# Designing a minibinder for bacterial sortase

The target is a bacterial sortase.

Target sequence: MILYHGSNLAIIKPDILHSRSRVDFGQGFYLTPHYEQAKQWCRKFMTLKKTGVISSYEFDTSAYKECKVLRFDYYDEKWLDFIVGCRSGKPADDYDIIEGGVANDKVFNTIELFLSDLIDKKEVIKRLKYEKPNWQICLKKQCVIDKYLKFTGSEAL

Starting binder sequence: MLSNKELAKLYVKKFTRYRTMVEEIADAEGLDEEERKKELKEALEELKIYMEQVESLIKEAKKDGDKKFYKAYKKLHSRMKELYEHYKNQ

The predicted pose of the binder on its target:
């Protein structure tokens, strides 16, 4: 399957050791099957007066049968608790691949209202239930990247 | 004059914006170490200004006896401070 990564440069050989740990699913290499989502990720670099670059990869889907996978199909309570834990520094290294919805600016603002007691957890889930589908796939280990992910090209924006 | 409901939403939005900005600067793959530290310091200085404004909101809510917004502002400030302290030394 084709996956995309948005950055300010082409990532020919992704390296987990240089990723930060306080993100949605913890340390790892983050990809999306949605080209427009990767393009939106690049817009932050254009605001910093940097070039946006989309890297493209072929991902071997046999990984889903051979690896330990955690999948969140919905913005539900389990997804919310996991995201909050990972962004607070809780390790997520028990899995090879974690995938689910992205905590973008709109989603994160809703979560922050919850954390400030301005809305309850039920209201978070209700607001997020009808959000447009977004998707991220986090490859948690270098061996997963090396075995299943192949760089196929890049595009400067 | 903004209500506490409006102010709380405003400062949650400001914090969310600066959290995203700080995390994006910290994760920028094309910045060298010196450039990253400079950009991060500038973003954190702006975050600190908003933290001080939230401190004023905490004081006003306490003075007015508004327990709901006093607690909300304290929780927001605590997370702003955690973000600031986490990145201040990086």
């Amino acid at each position: 399957m084709i996956l995309y990564h948005g950055s300010n440069l082409a990532i020919i050989k992704p390296d987990i050791l240089h990723s930060r740990s306080r993100v949605d699913f913890g340390q790892g290499f983050y990809l999306t099957p949605h080209y427009e989502q990767a393009k939106q990720w690049c817009r932050k670099f254009m605001t910093l007066k940097k070039t946006g670059v989309i890297s493209s990869y072929e991902f071997d889907t046999s990984a889903y049968k051979e690896c330990k996978v955690l999948r969140f199909d919905y913005y539900d309570e389990k997804w919310l608790d996991f995201i909050v834990g990972c962004r607070s520094g809780k390790p997520a290294d028990d899995y090879d691949i974690i995938e689910g919805g992205v905590a973008n600016d709109k989603v994160f603002n809703t979560i922050e209202l919850f954390l400030s007691d301005l809305i309850d957890k039920k209201e978070v889930i209700k607001r997020l239930k009808y959000e447009k589908p977004n998707w991220q796939i986090c490859l948690k280990k270098q061996c997963v990247i090396d075995k299943y992910l192949k760089f196929t090209g890049s595009e400067a924006l | 004059m903004l209500s506490n409901k409006e102010l709380a939403k405003l400062y949650v939005k400001k914090f969310t914006r600066y959290r995203t900005m700080v995390e994006e600067i910290a994760d920028a793959e094309g910045l060298d170490e010196e450039e990253r530290k400079k950009e991060l310091k500038e973003a954190l200085e702006e975050l600190k200004i908003y933290m001080e404004q939230v401190e004023s909101l905490i004081k006003e809510a306490k003075k007015d006896g508004d327990k709901k917004f006093y607690k909300a502002y304290k929780k927001l400030h605590s997370r702003m401070k955690e973000l600031y302290e986490h990145y201040k030394n990086q």

All structures and outcomes here are computed rather than measured, so read every effect on binding as a prediction.

1. What happens when the starting binder, our first template, takes Glu24Arg and Leu76Tyr? The variant ranks worse and is set aside. In the template, Glu24 on helix 1 rests against the target's Lys44, and Leu76 on helix 3 against its Glu112. The variant cannot be placed reliably on the target, so there are no new contacts to explain the result. Repulsion between arginine and Lys44 is possible, as is crowding by tyrosine.

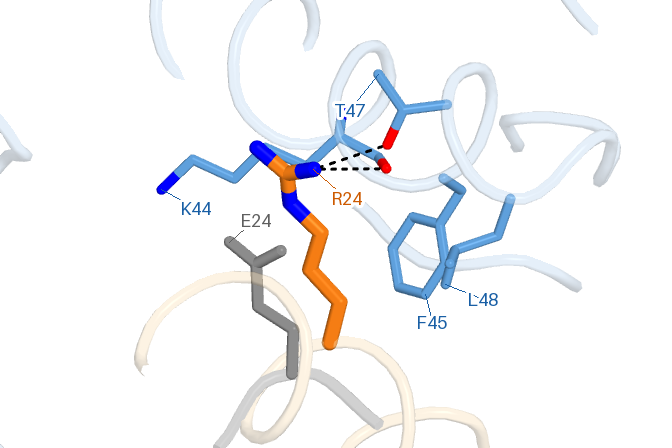
Glu24Arg beside the target's Lys44, Phe45 and Leu48, with the old side chain gray, the new one orange and target residues blue. In every panel, a dashed line is a polar contact in that particular model; the description keeps to bonds found in a majority of the models.

2. How do Thr16Val and Glu24Met, both on helix 1, affect the design? It ranks far better and becomes the template. Val16 keeps threonine's contacts with the target's Phe108 and Asn109 and adds Asp105. Met24 still meets the target's Lys44 but also reaches Trp41 and Phe45. Both replacements put nonpolar side chains beside aromatic rings, which may explain the gain, though their contributions cannot be separated.

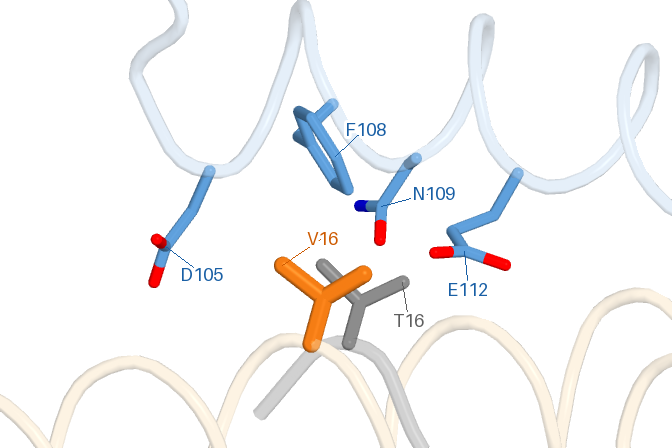
Thr16Val with the target's Asp105, Phe108, Asn109 and Glu112.

3. What comes of pairing Met24Leu with Lys75His? This variant ranks worse. Leu24 retains methionine's target neighbours and adds Leu48. On helix 3, His75 stays against the target's Ser116 and Asp117, but a hydrogen bond takes the place of lysine's salt bridge to Asp117. Histidine is usually uncharged, so the lost charge pair is a plausible cause, although the branched leucine may also fit less well.

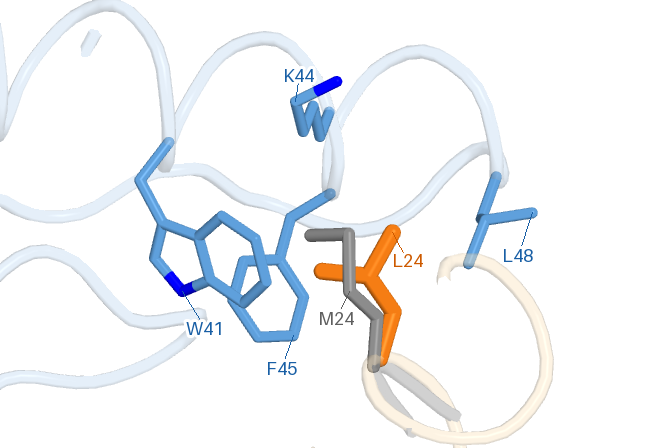
Met24Leu among the target's Trp41, Lys44, Phe45 and Leu48.

4. What does Arg19Ile do on its own? The design ranks far worse. Arg19, on helix 1, lies against the target's Phe108 and close to the like charge of its Arg87. Isoleucine removes that apparent repulsion, but loses Phe108 and only grazes the target's Arg87 and Glu112. The binder's Thr20 also loses a hydrogen bond to the target's Asp105. The long arginine seems to support enough local packing to outweigh any electrostatic cost.

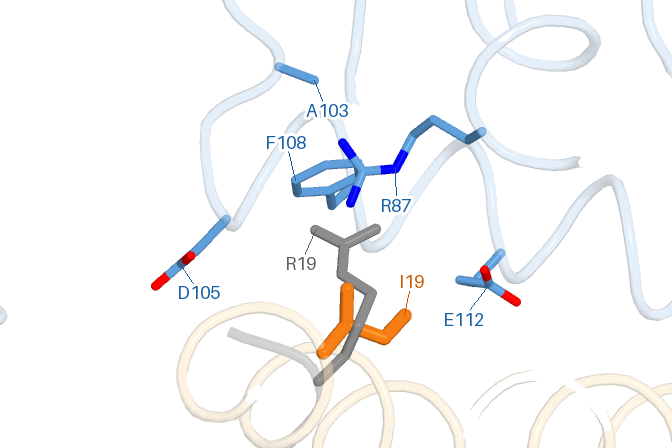
Arg19Ile near the target's Arg87, Asp105, Phe108 and Glu112.

5. How does helix 3 respond to Lys75Leu and Arg79Val? The variant ranks far worse. In the template, Lys75 forms a salt bridge with the target's Asp117, while Arg79 forms one with Glu112 and hydrogen bonds to Ser116 and the Leu115 backbone. Modelling yields no dependable arrangement for the new complex. Neither nonpolar side chain can supply those bonds, which probably accounts for the drop.

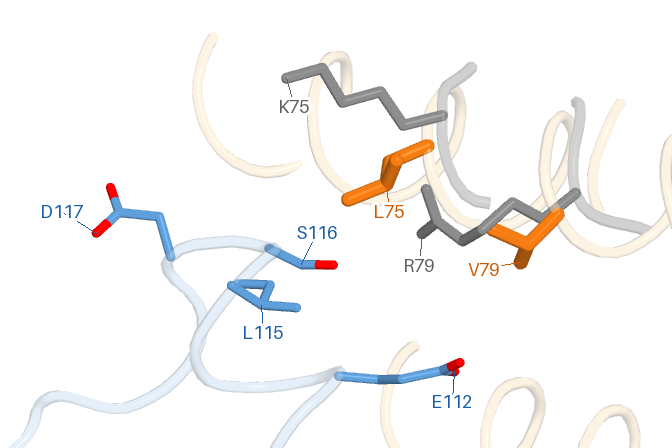
Lys75Leu and Arg79Val with the target's Glu112, Leu115, Ser116 and Asp117.

6. Where do Arg17Leu and Glu82Asp leave the design? It ranks about the same, and the template is kept. Position 17 on helix 1 makes no lasting target contact with either side chain. On helix 3, Asp82 forms a salt bridge with the target's Arg22, whereas Glu82 has no consistent partner in this template. An added salt bridge evidently does not guarantee a better design.

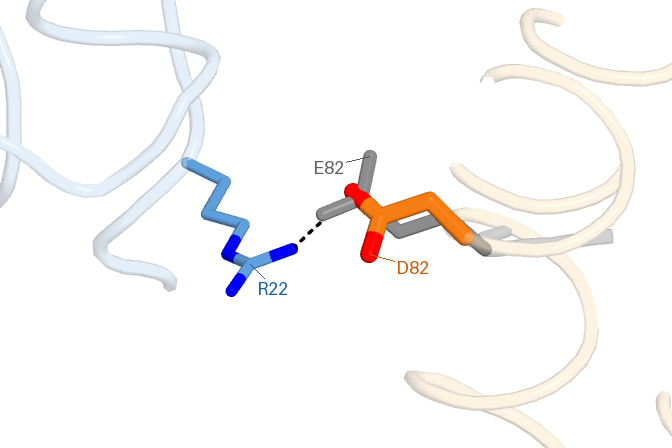
Glu82Asp and the target's Arg22.

7. What follows from Lys9Glu and Val16Arg on helix 1? Together they rank far worse. Glu9 settles against the target's Leu113, which lysine only brushes. Arg16 keeps valine's contacts with the target's Asp105 and Phe108, adding a salt bridge to Asp105 and a hydrogen bond to Asn109. However, the binder's Thr20 loses its hold on Asp105. The large arginine may disturb an existing fit, though the charge reversal at position 9 could also contribute.

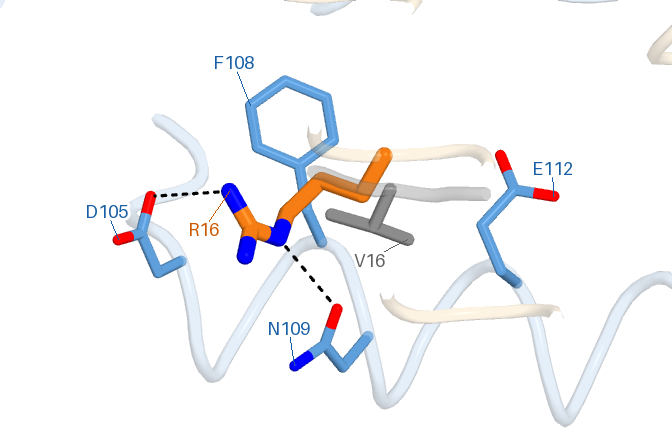
Val16Arg beside the target's Asp105, Phe108, Asn109 and Glu112.

8. How does Met24Thr fare alone? It ranks better and is carried into the template. Thr24 keeps the target's Lys44 and Phe45 as neighbours and trades Trp41 for Leu48. Nearby, the binder's Thr20, Met21 and Asp27 gain contacts with the target's Lys44, Leu48 and Phe45, respectively. A smaller side chain may let this stretch of helix 1 sit closer. Leucine also reaches Leu48 in variant 3, but the accompanying Lys75His clouds that comparison.

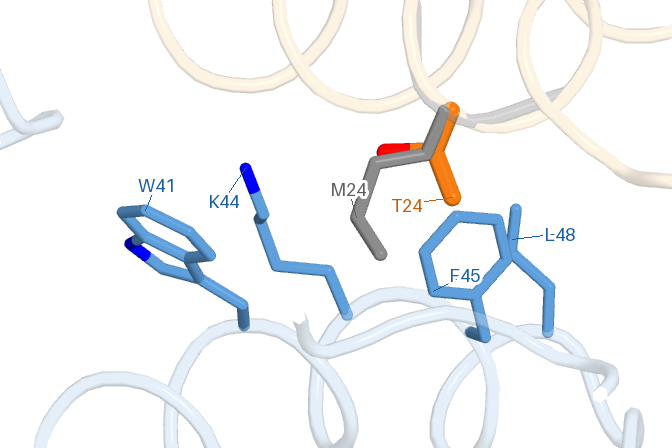
Met24Thr among the target's Trp41, Lys44, Phe45 and Leu48.

9. What is the effect of Glu29Pro with Arg79Gln? The result ranks far worse. In the loop after helix 1, Pro29 preserves the backbone hydrogen bond to the target's Asn8 and the contacts with Leu9 and Ile11. Gln79 makes just a hydrogen bond to the target's Glu112, giving up arginine's salt bridge and its bonds to Leu115 and Ser116. The shorter, neutral glutamine is the likelier cause, although proline is not tested alone.

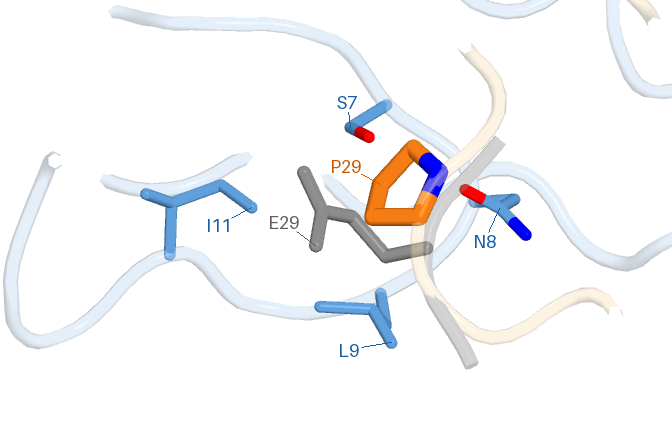
Glu29Pro alongside the target's Ser7, Asn8, Leu9 and Ile11.

10. How does a variant with Ala8Met and Phe69Tyr compare? It ranks better, and both replacements join the template. Ala8 on helix 1 scarcely reaches the target's Leu118, while the longer methionine lies against it. Tyr69 on helix 3 keeps phenylalanine's contact with the same leucine, and the binder's Lys68 now meets it too. Fuller burial of this nonpolar side chain may explain the gain, but neither replacement can take sole credit.

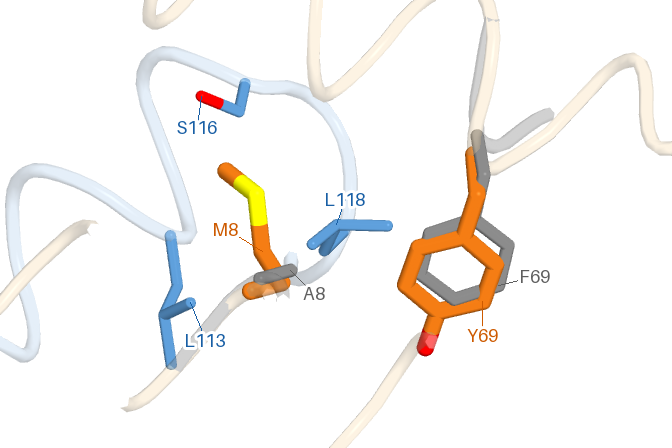
Ala8Met and Phe69Tyr with the target's Leu113, Ser116 and Leu118.

11. What do Leu76Gln and Tyr87Gln, both on helix 3, bring? This pair ranks far worse. Leu76 only skims the target's Glu112 and Ser116, whereas Gln76 hydrogen bonds to both. Gln87 loses tyrosine's faint contact with the target's Arg20, and the binder's Met8 and Lys68 come away from the target's Leu118. The original residues may help hold the binder's helices together, a role that target contacts alone cannot establish.

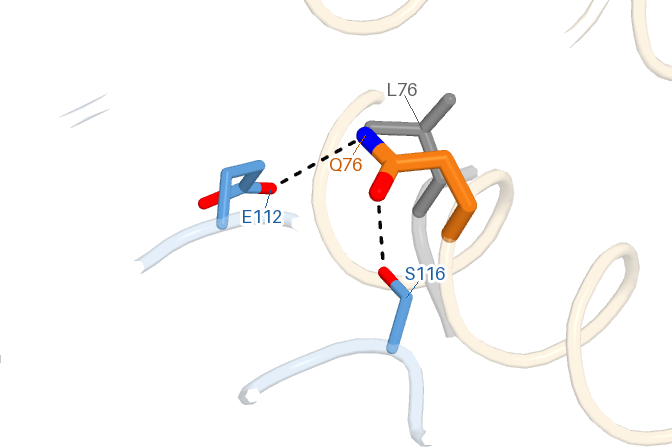
Leu76Gln beside the target's Glu112 and Ser116.

12. What happens with the single replacement Ala72Leu? The variant ranks far worse. Ala72 on helix 3 touches the target's Leu118, and leucine extends that contact to Asp117. On helix 1, however, Val12, Val16 and Arg19 lose their respective contacts with the target's Asn109, Asp105 and Phe108, while the valines pick up others. The extra bulk appears to shift the binder, suggesting that position 72 has little room.

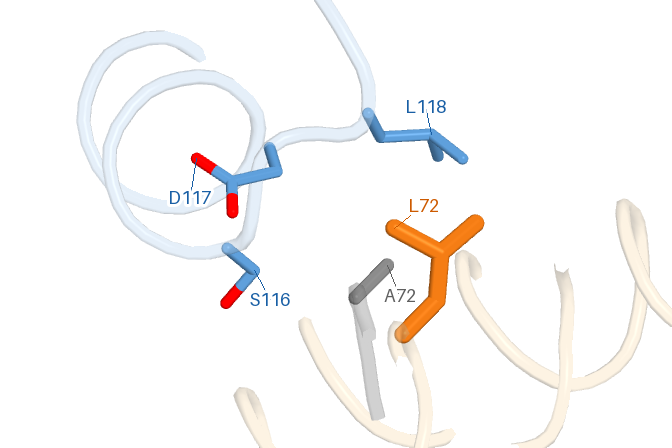
Ala72Leu near the target's Ser116, Asp117 and Leu118.

13. How does the template take Lys75Arg and Arg79Met? With these it ranks far worse. Arg75 remains positive but bonds to the backbone of the target's Leu115 instead of pairing with Asp117. Met79 touches the target's Glu112 without any of arginine's polar bonds. As in variants 5 and 9, a large drop accompanies the removal of Arg79, which suggests that it matters, though it is never replaced alone.

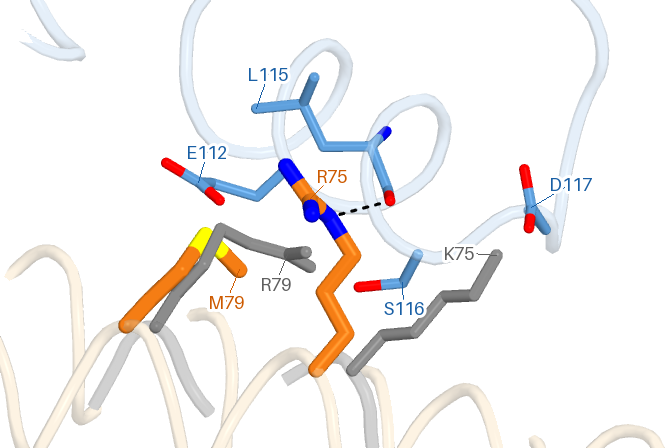
Lys75Arg and Arg79Met with the target's Glu112, Leu115, Ser116 and Asp117.

14. What about Arg19Lys together with Lys68Arg? The variant ranks worse. Lys19, like arginine, rests on the target's Phe108 near Arg87. On helix 3, Arg68 keeps lysine's contact with the target's Leu118 and adds a hydrogen bond to its backbone. With the charges preserved and no contact evidently lost, the interface offers no clear explanation.

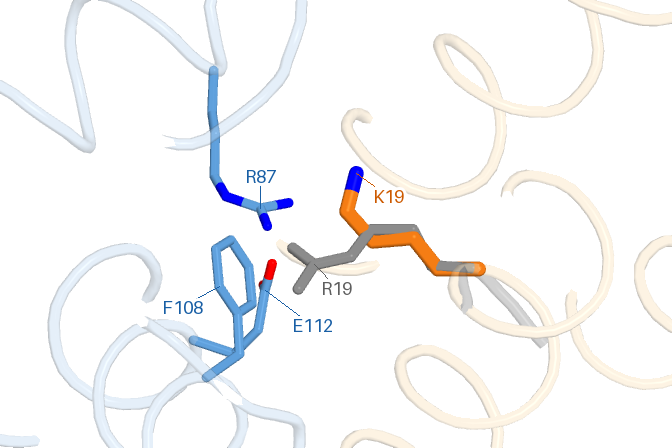
Arg19Lys near the target's Arg87, Phe108 and Glu112.

15. Where does a variant with Asp27Leu and Glu82Ala stand? It ranks worse. At the end of helix 1, Asp27 forms a salt bridge with the target's Arg20 and touches Phe45, while leucine merely leans on Arg20. In the current template Glu82 pairs with the target's Arg22, a contact that alanine loses. Removing acidic partners from these arginines probably costs the design, though either replacement could be responsible.

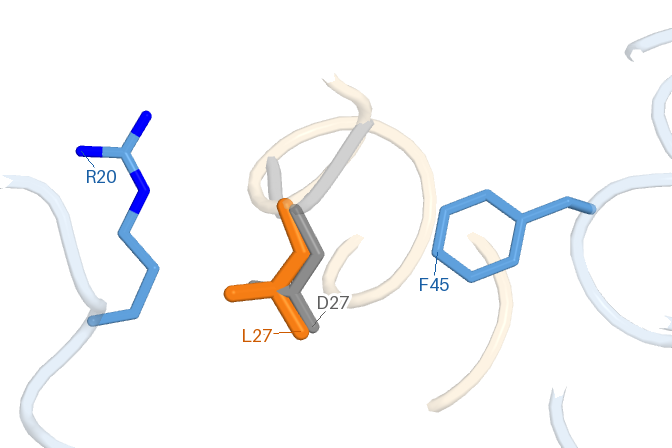
Asp27Leu beside the target's Arg20 and Phe45.

16. What results from Val12Asn and Lys13Leu on helix 1? The design ranks far worse. Val12 sits against the target's Asn109 and Glu112, but asparagine keeps only Glu112. Position 13 hardly reaches the target's Asn109 with either side chain. Weaker nonpolar packing at position 12 may contribute, although so modest a change in contacts does not fully explain the drop.

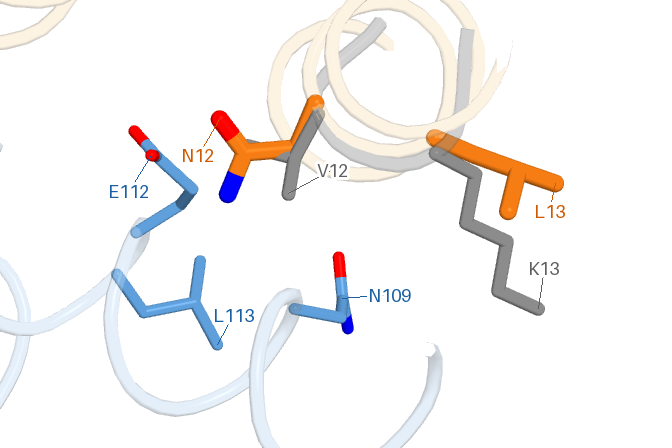
Val12Asn and Lys13Leu with the target's Asn109, Glu112 and Leu113.

The best design overall is variant 10, which carries Ala8Met, Thr16Val, Glu24Thr (by way of methionine) and Phe69Tyr. It ranks far better than the starting binder, and its interface is predicted with confidence.

Final binder sequence: MLSNKELMKLYVKKFVRYRTMVETIADAEGLDEEERKKELKEALEELKIYMEQVESLIKEAKKDGDKKYYKAYKKLHSRMKELYEHYKNQ

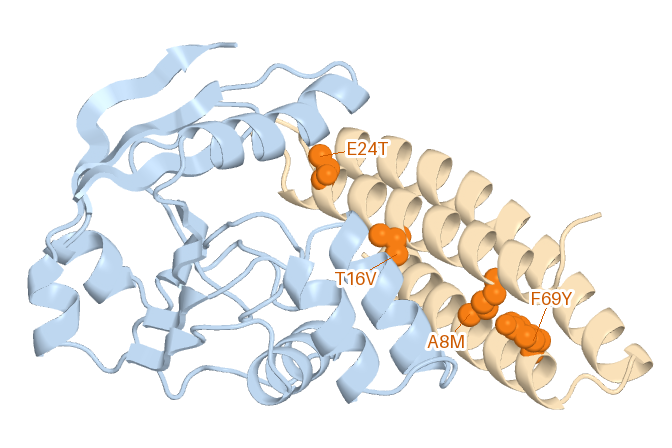
The final complex, with the target pale blue, the binder pale orange and side chains that differ from the start as orange spheres.

What does this target want from a binder? Along helix 1, the predictions favor compact, uncharged side chains at positions 12, 16 and 24: valines against the target's surface from Asp105 to Glu112, and threonine against its Lys44, Phe45 and Leu48. They also favor Arg19 on the target's Phe108, despite the nearby positive charge, with the binder's Thr20 bonded to the target's Asp105. Around the target's Leu118, the preferred arrangement combines Met8 and Tyr69 with a small Ala72.

The predictions also favor matched charges. The binder's Lys75 and Arg79 pair with the target's Asp117 and Glu112, and the binder's Asp27 and Glu82 with the target's Arg20 and Arg22. Much of this evidence comes from paired replacements, but it argues against removing those salt bridges, adding bulk at binder positions 16 or 72, or putting polar side chains at 12 or 76. A new hydrogen bond or salt bridge is not expected to improve binding when it comes at the expense of the surrounding fit.